Side-chain swaps in a minibinder against a DUF86 domain-containing protein

The target is a DUF86 domain-containing protein from Bacillota, possibly one domain of a longer chain. Its site is a mostly helical surface with an adjoining loop, and the binder is a helical protein of 71 residues.

Target sequence: MVEEKLVRTKLKELRSYLNQLDKYQEITVEELENNLEQRWVIERGLQLSIQLVLDIGNHILSEEGITVNNYTGILKELGELEVIPPEFAKKIKGMAGFRNVLVHDYMEVDLELLVRVINNSLKDFKKFAQYILDYLNNN

Starting binder: MTLEEELEIVLKQVKEKIKEVEKESEAKGMTFEEDFDPFLDAFVKAVMKNKNGPVEEMLEFAKMALDLLKQ

Computed backbone of the complex, before any changes:
């Protein structure tokens, strides 16, 4: 039903981005203020990682015959199907919205919040990846 | 109703919903940070702070923020 190879390729890409982002654990606001290249890498890495999460989610929903009109529905529907736990889907639902902050140049991201995301939320990407692997192994 | 007027209405609804979510976290004995999704927090704050984006897009993002807060 689900194209396992396509999803596994996207999970491999996600792991690659997360490995790079892990290098910035414990970064401070001061460090980001003083290093534009680090900020670019972090923002782009998060953007690409979120896009992979949403692309994987949308692919699975499409194979399950579910069409969502916008990104806010993808994670919710994965939770409804129990591809990921419903409580986890609720916890990470903001990924869809946060992507828009990173994509649009008129949106200003608070550096303190960016630091909080990089230091506290990379584990959520890793949990998502593991839930998807478990889903693939049981189908 | 103009897009600007609609945006003001939706942003007010977002602000009211944020207060409700904060009360729900307190009722659980949790701080906002312990209970609240940091991705959503960052998105909602960016939407509420931004005054310079194109009105049509900002309206769309404000509606998205409200939808996510209600989930």
């Amino acid at each position: 039903m689900v194209e396992e190879k396509l999803v596994r390729t996207k999970l491999k890409e996600l792991r690659s981005y997360l490995n790079q982002l892990d290098k910035y654990q414990e970064i401070t606001v001061e460090e980001l203020e003083n290093n534009l290249e680090q900020r670019w890498v972090i923002e782009r890495g998060l953007q690409l990682s979120i896009q992979l999460v949403l692309d994987i989610g949308n692919h699975i929903l499409s194979e399950e015959g579910i069409t969502v009109n916008n990104y806010t529905g993808i994670l919710k529907e994965l939770g409804e199907l129990e591809v990921i736990p419903p409580e986890f889907a609720k916890k990470i639902k903001g990924m869809a919205g946060f992507r828009n902050v990173l994509v649009h140049d008129y949106m200003e991201v608070d550096l303190e919040l960016l630091v909080r995301v990089i230091n506290n939320s990379l584990k959520d990407f890793k949990k998502f990846a593991q839930y998807i692997l478990d889903y693939l192994n049981n189908n | 109703m103009t897009l600007e007027e609609e945006l003001e209405i939706v942003l007010k609804q977002v602000k009211e919903k944020i207060k409700e979510v904060e009360k729900e976290s307190e009722a659980k004995g949790m701080t906002f940070e312990e209970d609240f999704d940091p991705f959503l927090d960052a998105f909602v704050k960016a939407v509420m702070k931004n005054k310079n984006g194109p009105v049509e897009e900002m309206l769309e993002f404000a509606k998205m923020a409200l939808d996510l807060l209600k989930q």

All structures and outcomes here are computed, with no assay behind them. Each trial is compared with the parent sequence, the best design up to that point. Swapped residues belong to the binder, and the partners they contact belong to the target.

The first trial is K45->R + E57->H + L69->R. Binder K45 rests on target L113, E57 hydrogen-bonds to Y106, and L69 grazes K93. The predicted outcome is essentially no change, so the parent stays. H57 keeps the hydrogen bond and R45 adds a salt bridge to D110, but binder D41 loses its bridge to R116, which may offset the gain.

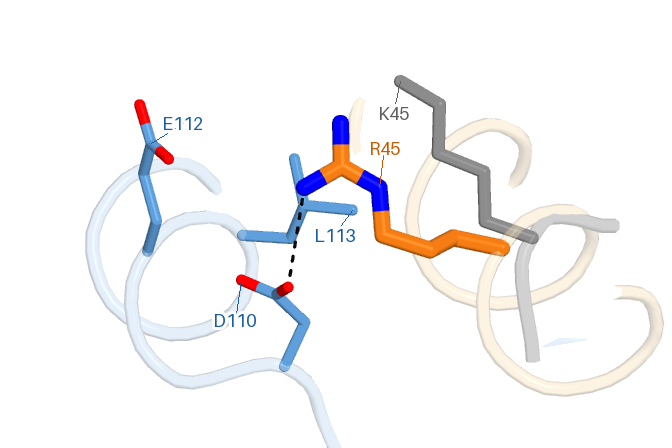
K45->R beside target D110, E112 and L113, with the old side chain gray, the new one orange and target residues blue. Only one of the repeated predictions is pictured each time, with dashes for its possible hydrogen bonds; the text follows the consensus of the predictions, so the two can differ.

In D37->W + F39->V, the original aspartate hydrogen-bonds to the backbone of target G94, and the phenylalanine lies among M95, F98, V117 and F125. The modelled complex binds far less tightly than the parent. No reliable pose emerges. Valine probably underfills the hydrophobic pocket, although the bulky tryptophan could also interfere.

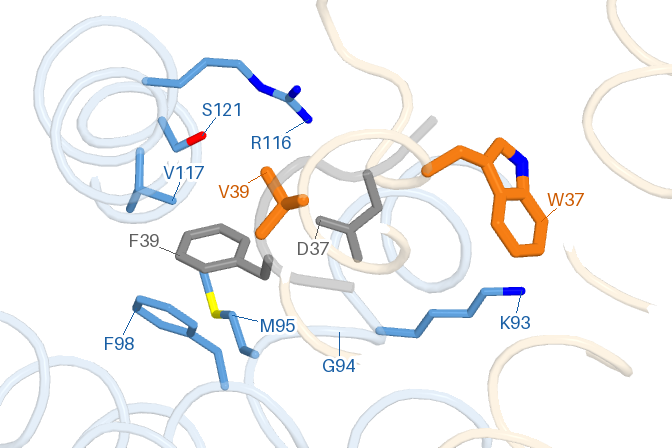
D37->W + F39->V overlaid on the parent's pose, near target G94, M95, F98 and V117.

The swaps L40->S + N50->M replace a leucine lying against target G94 and a loop asparagine hydrogen-bonded to the Y106 backbone. This variant is predicted to bind more strongly and becomes the parent sequence. S40 hydrogen-bonds to the G94 backbone, while M50 gives up the asparagine's bond but still lies against Y106 and M107. Either the new bond or a better nonpolar match to the target loop could be responsible.

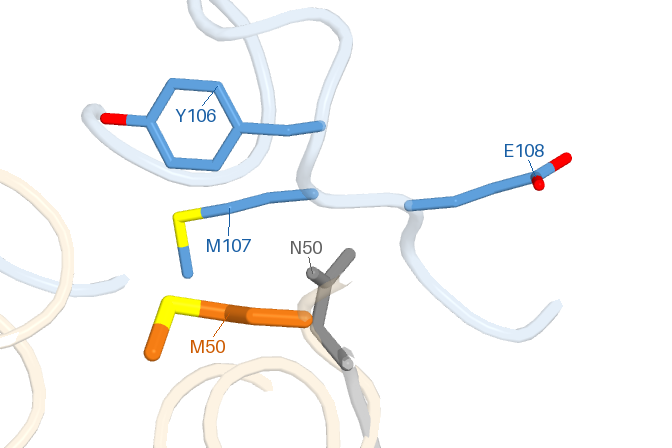
N50->M beside target Y106, M107 and E108.

With K49->L + Q71->E, the trial alters a lysine just within reach of target D110 and the terminal glutamine, which leans on K93. The computed hold on the target is looser. E71 forms a salt bridge with K93, but L49 finds no stable partner, and binder D37 and S40 both lose their hydrogen bonds to the G94 backbone. Those losses may outweigh a charge pair at the chain's end.

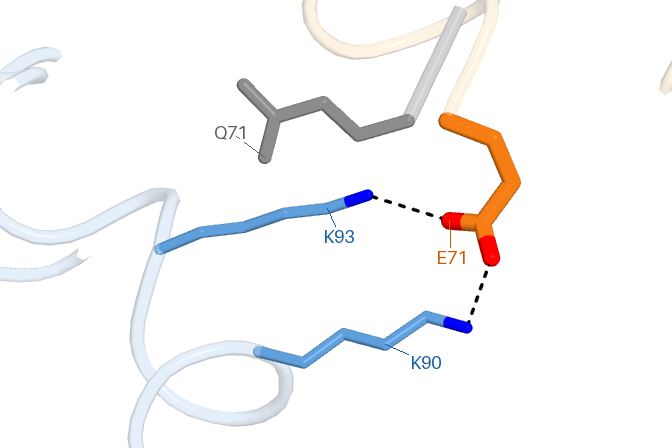
Q71->E beside target K90 and K93.

The trial M50->F + K51->L + P54->V concerns a binder loop, where M50 contacts target Y106 and M107, P54 rests on Y106, and K51 brushes it. The model expects binding to fall sharply. The variant cannot be placed with confidence, so contacts offer no explanation, though losing proline's rigidity may unsettle the loop.

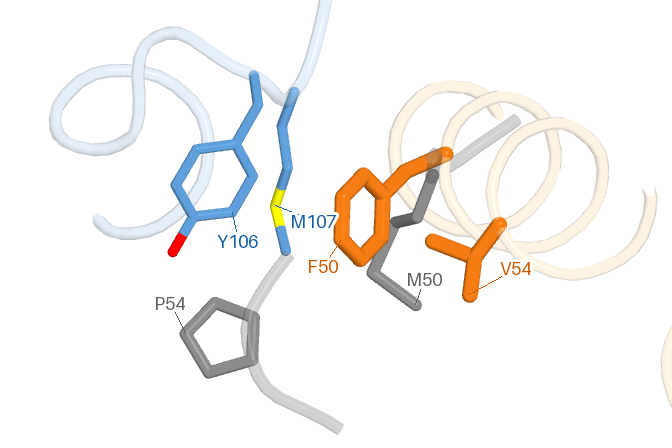
M50->F + P54->V beside target Y106 and M107.

In the same region, V47->A + K51->F + P54->I changes the two neighbours of target Y106 again, along with a valine that skims M107. Predicted engagement suffers a large loss, again without a dependable pose. Both loop variants make positions 51 and 54 hydrophobic and remove the proline, which suggests a shared cause without isolating it.

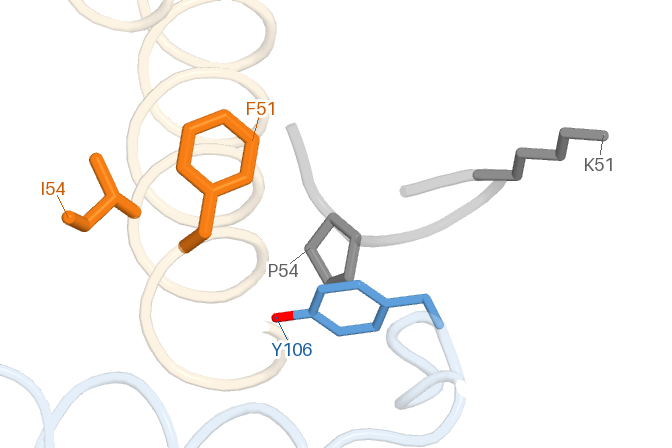
K51->F + P54->I overlaid on the parent's pose, near target Y106.

Next comes I18->F + F36->H + D37->G. Binder I18 has no regular partner, F36 lies on target K93, and D37 contacts K91, K93 and the G94 backbone. The complex is predicted to bind more tightly, and all three swaps are carried forward. F18 stays off the interface, and H36 and G37 touch it only lightly. However, binder E33 and P38 now reach N120, and the E34 backbone bonds to K91. Glycine's flexibility may let this segment settle differently.

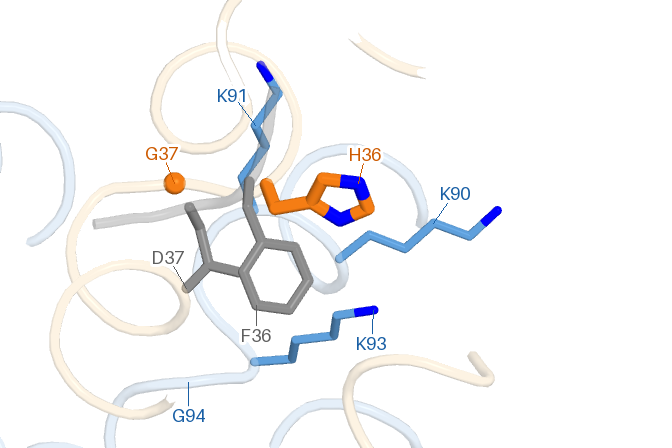
F36->H + D37->G beside target K90, K91, K93 and G94.

The pair D35->T + F39->A replaces an aspartate at the edge of target K91 and the phenylalanine seated among I50, I92, M95, F98 and F125. The variant will presumably bind far more weakly than the parent, and its placement is uncertain. As with valine, a smaller residue at 39 probably leaves a cavity, although neither trial changes it alone.

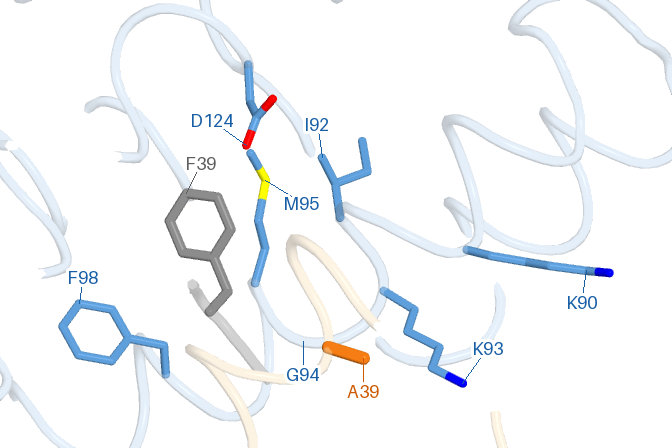
F39->A overlaid on the parent's pose, near target I92, G94, M95 and F98.

In E33->I + Q71->M, the glutamate starts out paired with target R116 and hydrogen-bonded to N120, while the glutamine hardly meets K93. The modelled hold is neither tighter nor looser, and the parent is kept. I33 lies against R116 and M71 against K93, and binder D41 regains its bridge to R116, perhaps standing in for the glutamate.

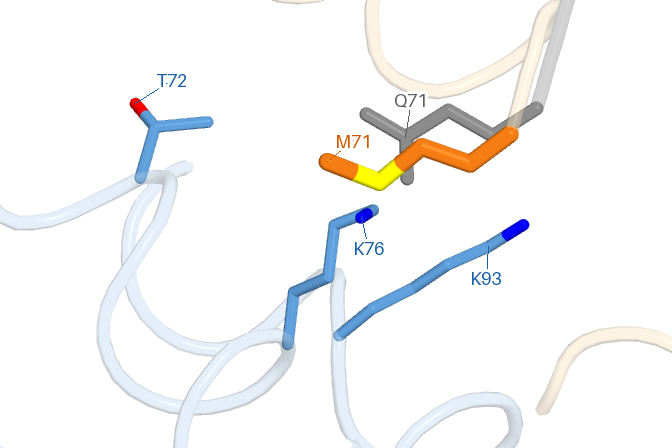
Q71->M beside target T72, K76 and K93.

The swaps A42->S + M58->W act on an alanine facing target F98 and a methionine resting on Y106. The model expects binding to fall. S42 still meets F98, but W58 makes no lasting contact and binder F43 loses M107. A hydroxyl may suit this nonpolar spot poorly, or the tryptophan may not fit where methionine does.

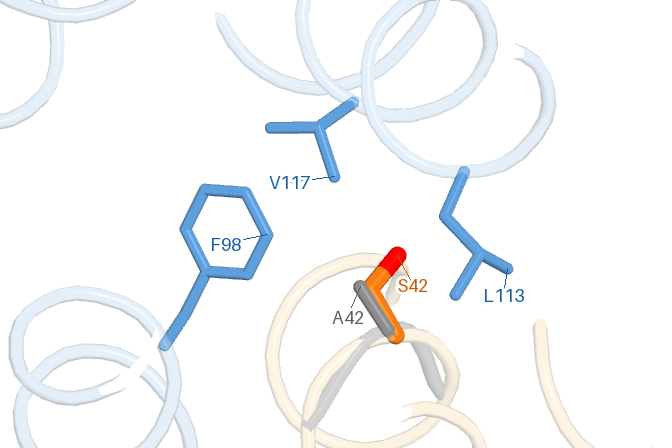
A42->S beside target F98, L113 and V117.

With M30->E + K49->Q, the trial replaces a loop methionine grazing target K91 and a lysine now salt-bridged to D110. Predicted engagement is about unchanged, leaving the parent in place. E30 has no consistent partner and Q49 only brushes D110, so the bridge appears to contribute little.

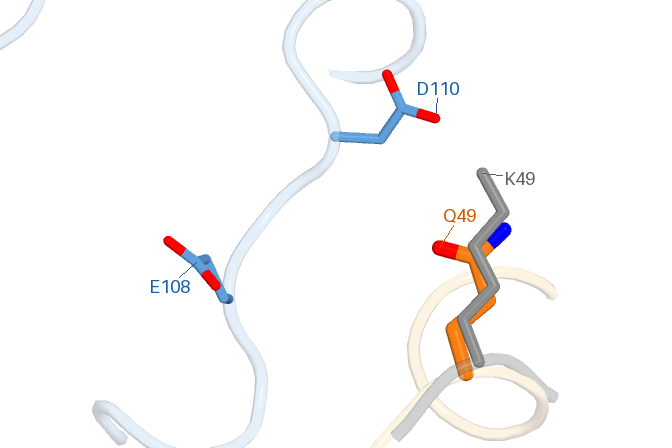
K49->Q beside target E108 and D110.

The pair G53->W + E57->M flanks target Y106, which the glycine skims and the glutamate hydrogen-bonds to. The computed complex binds about as tightly as the parent, which is retained. W53 bonds to the Y106 backbone and covers Y106 and M107, while M57 meets H104 and Y106. Binder M58 and F61 lose Y106, so the new contacts seem merely to replace old ones.

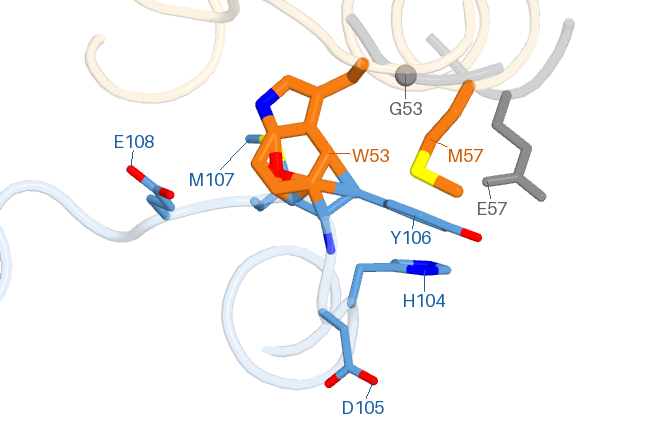
G53->W + E57->M beside target H104, Y106 and M107.

In E34->A + K49->R, the glutamate bonds through its backbone to target K91 and the lysine pairs with D110. Binding is expected to be on par with the parent, and neither swap is kept. Both interactions survive, presumably because alanine offers the same backbone and arginine the same charge.

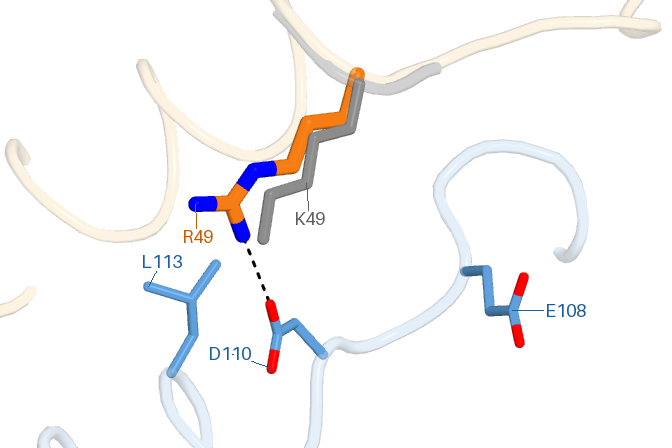
K49->R beside target E108, D110 and L113.

The trial G37->P + L68->Q changes the loop glycine near target K91 and a leucine that lies against K93 and bonds to it through the backbone. The predicted hold is much looser. Q68 only grazes G94, and the contacts of binder E33 and P38 with N120, and of E34 with K91, disappear. Proline may forbid a turn that glycine allows, though losing the leucine could matter as much.

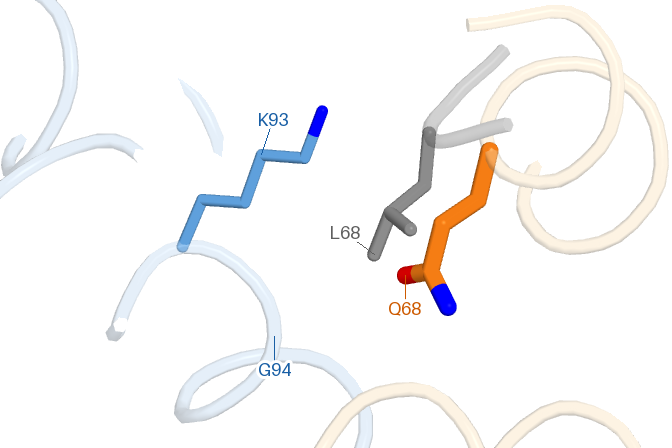
L68->Q beside target K93 and G94.

The swaps S40->L + F61->Q replace the serine bonded to the target G94 backbone and a phenylalanine set against N100, H104, Y106 and M107. The model expects binding to rise, and this variant becomes the parent sequence. L40 rests on G94, Q61 hydrogen-bonds to N100 while keeping Y106 and M107, and binder M50 and E57 regain packing with Y106. Glutamine plausibly suits this partly polar patch, and the serine's bond appears dispensable.

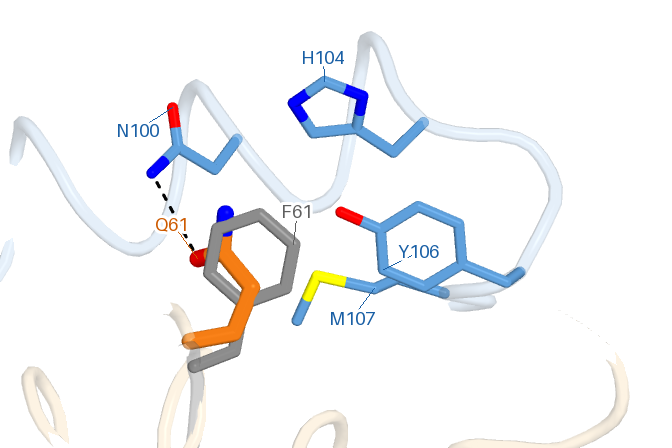
F61->Q beside target N100, H104, Y106 and M107.

In A42->L + G53->M + E57->Y, the alanine sits on target F98, the glutamate lies on Y106, and the glycine just reaches that tyrosine. The predicted outcome is a large loss of engagement. L42 adds L113, M53 meets Y106 and M107, and Y57 shifts to H104, but binder E33 and P38 lose N120, and P38 also loses S121. Added bulk, perhaps at 42, may lever the binder out of position.

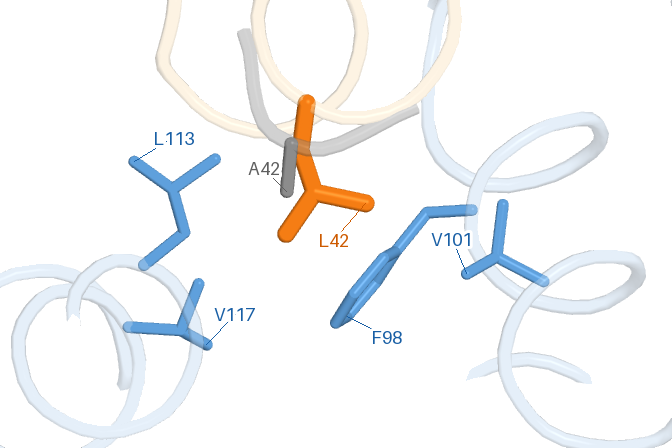
A42->L beside target F98, V101, L113 and V117.

The best design overall comes from the S40->L + F61->Q trial and differs from the start by I18->F + F36->H + D37->G + N50->M + F61->Q. It ranks far above the start in predicted binding, with a confidently modelled interface.

Final binder: MTLEEELEIVLKQVKEKFKEVEKESEAKGMTFEEDHGPFLDAFVKAVMKMKNGPVEEMLEQAKMALDLLKQ

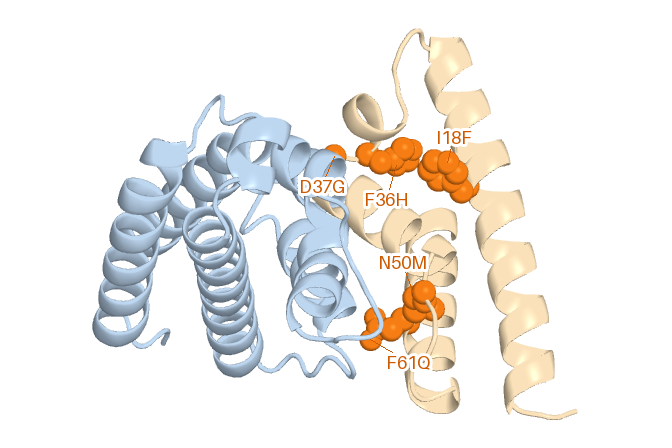
The final complex, with the target pale blue, the binder pale orange and side chains that differ from the start as orange spheres.

The predictions favor a large aromatic residue at binder position 39, filling the pocket around target M95, F98, V117 and F125. Beside it they favor a flexible glycine at 37, P38 against target N120, and a small nonpolar residue at 42. Around target Y106 and M107, the preferred design has methionines at 50 and 58, proline at 54, and a glutamine at 61 that bonds to target N100, while leucine at 68 holds target K93. Because every swap comes with others, these assignments remain inferences.

The predictions disfavor shrinking F39, replacing K51 and P54 together with hydrophobic residues, and the combinations that alter A42 or pair proline at 37 with glutamine at 68. Peripheral salt bridges and extra bulk around target Y106 bring no evident predicted gain, so a new contact is best judged by what it displaces elsewhere.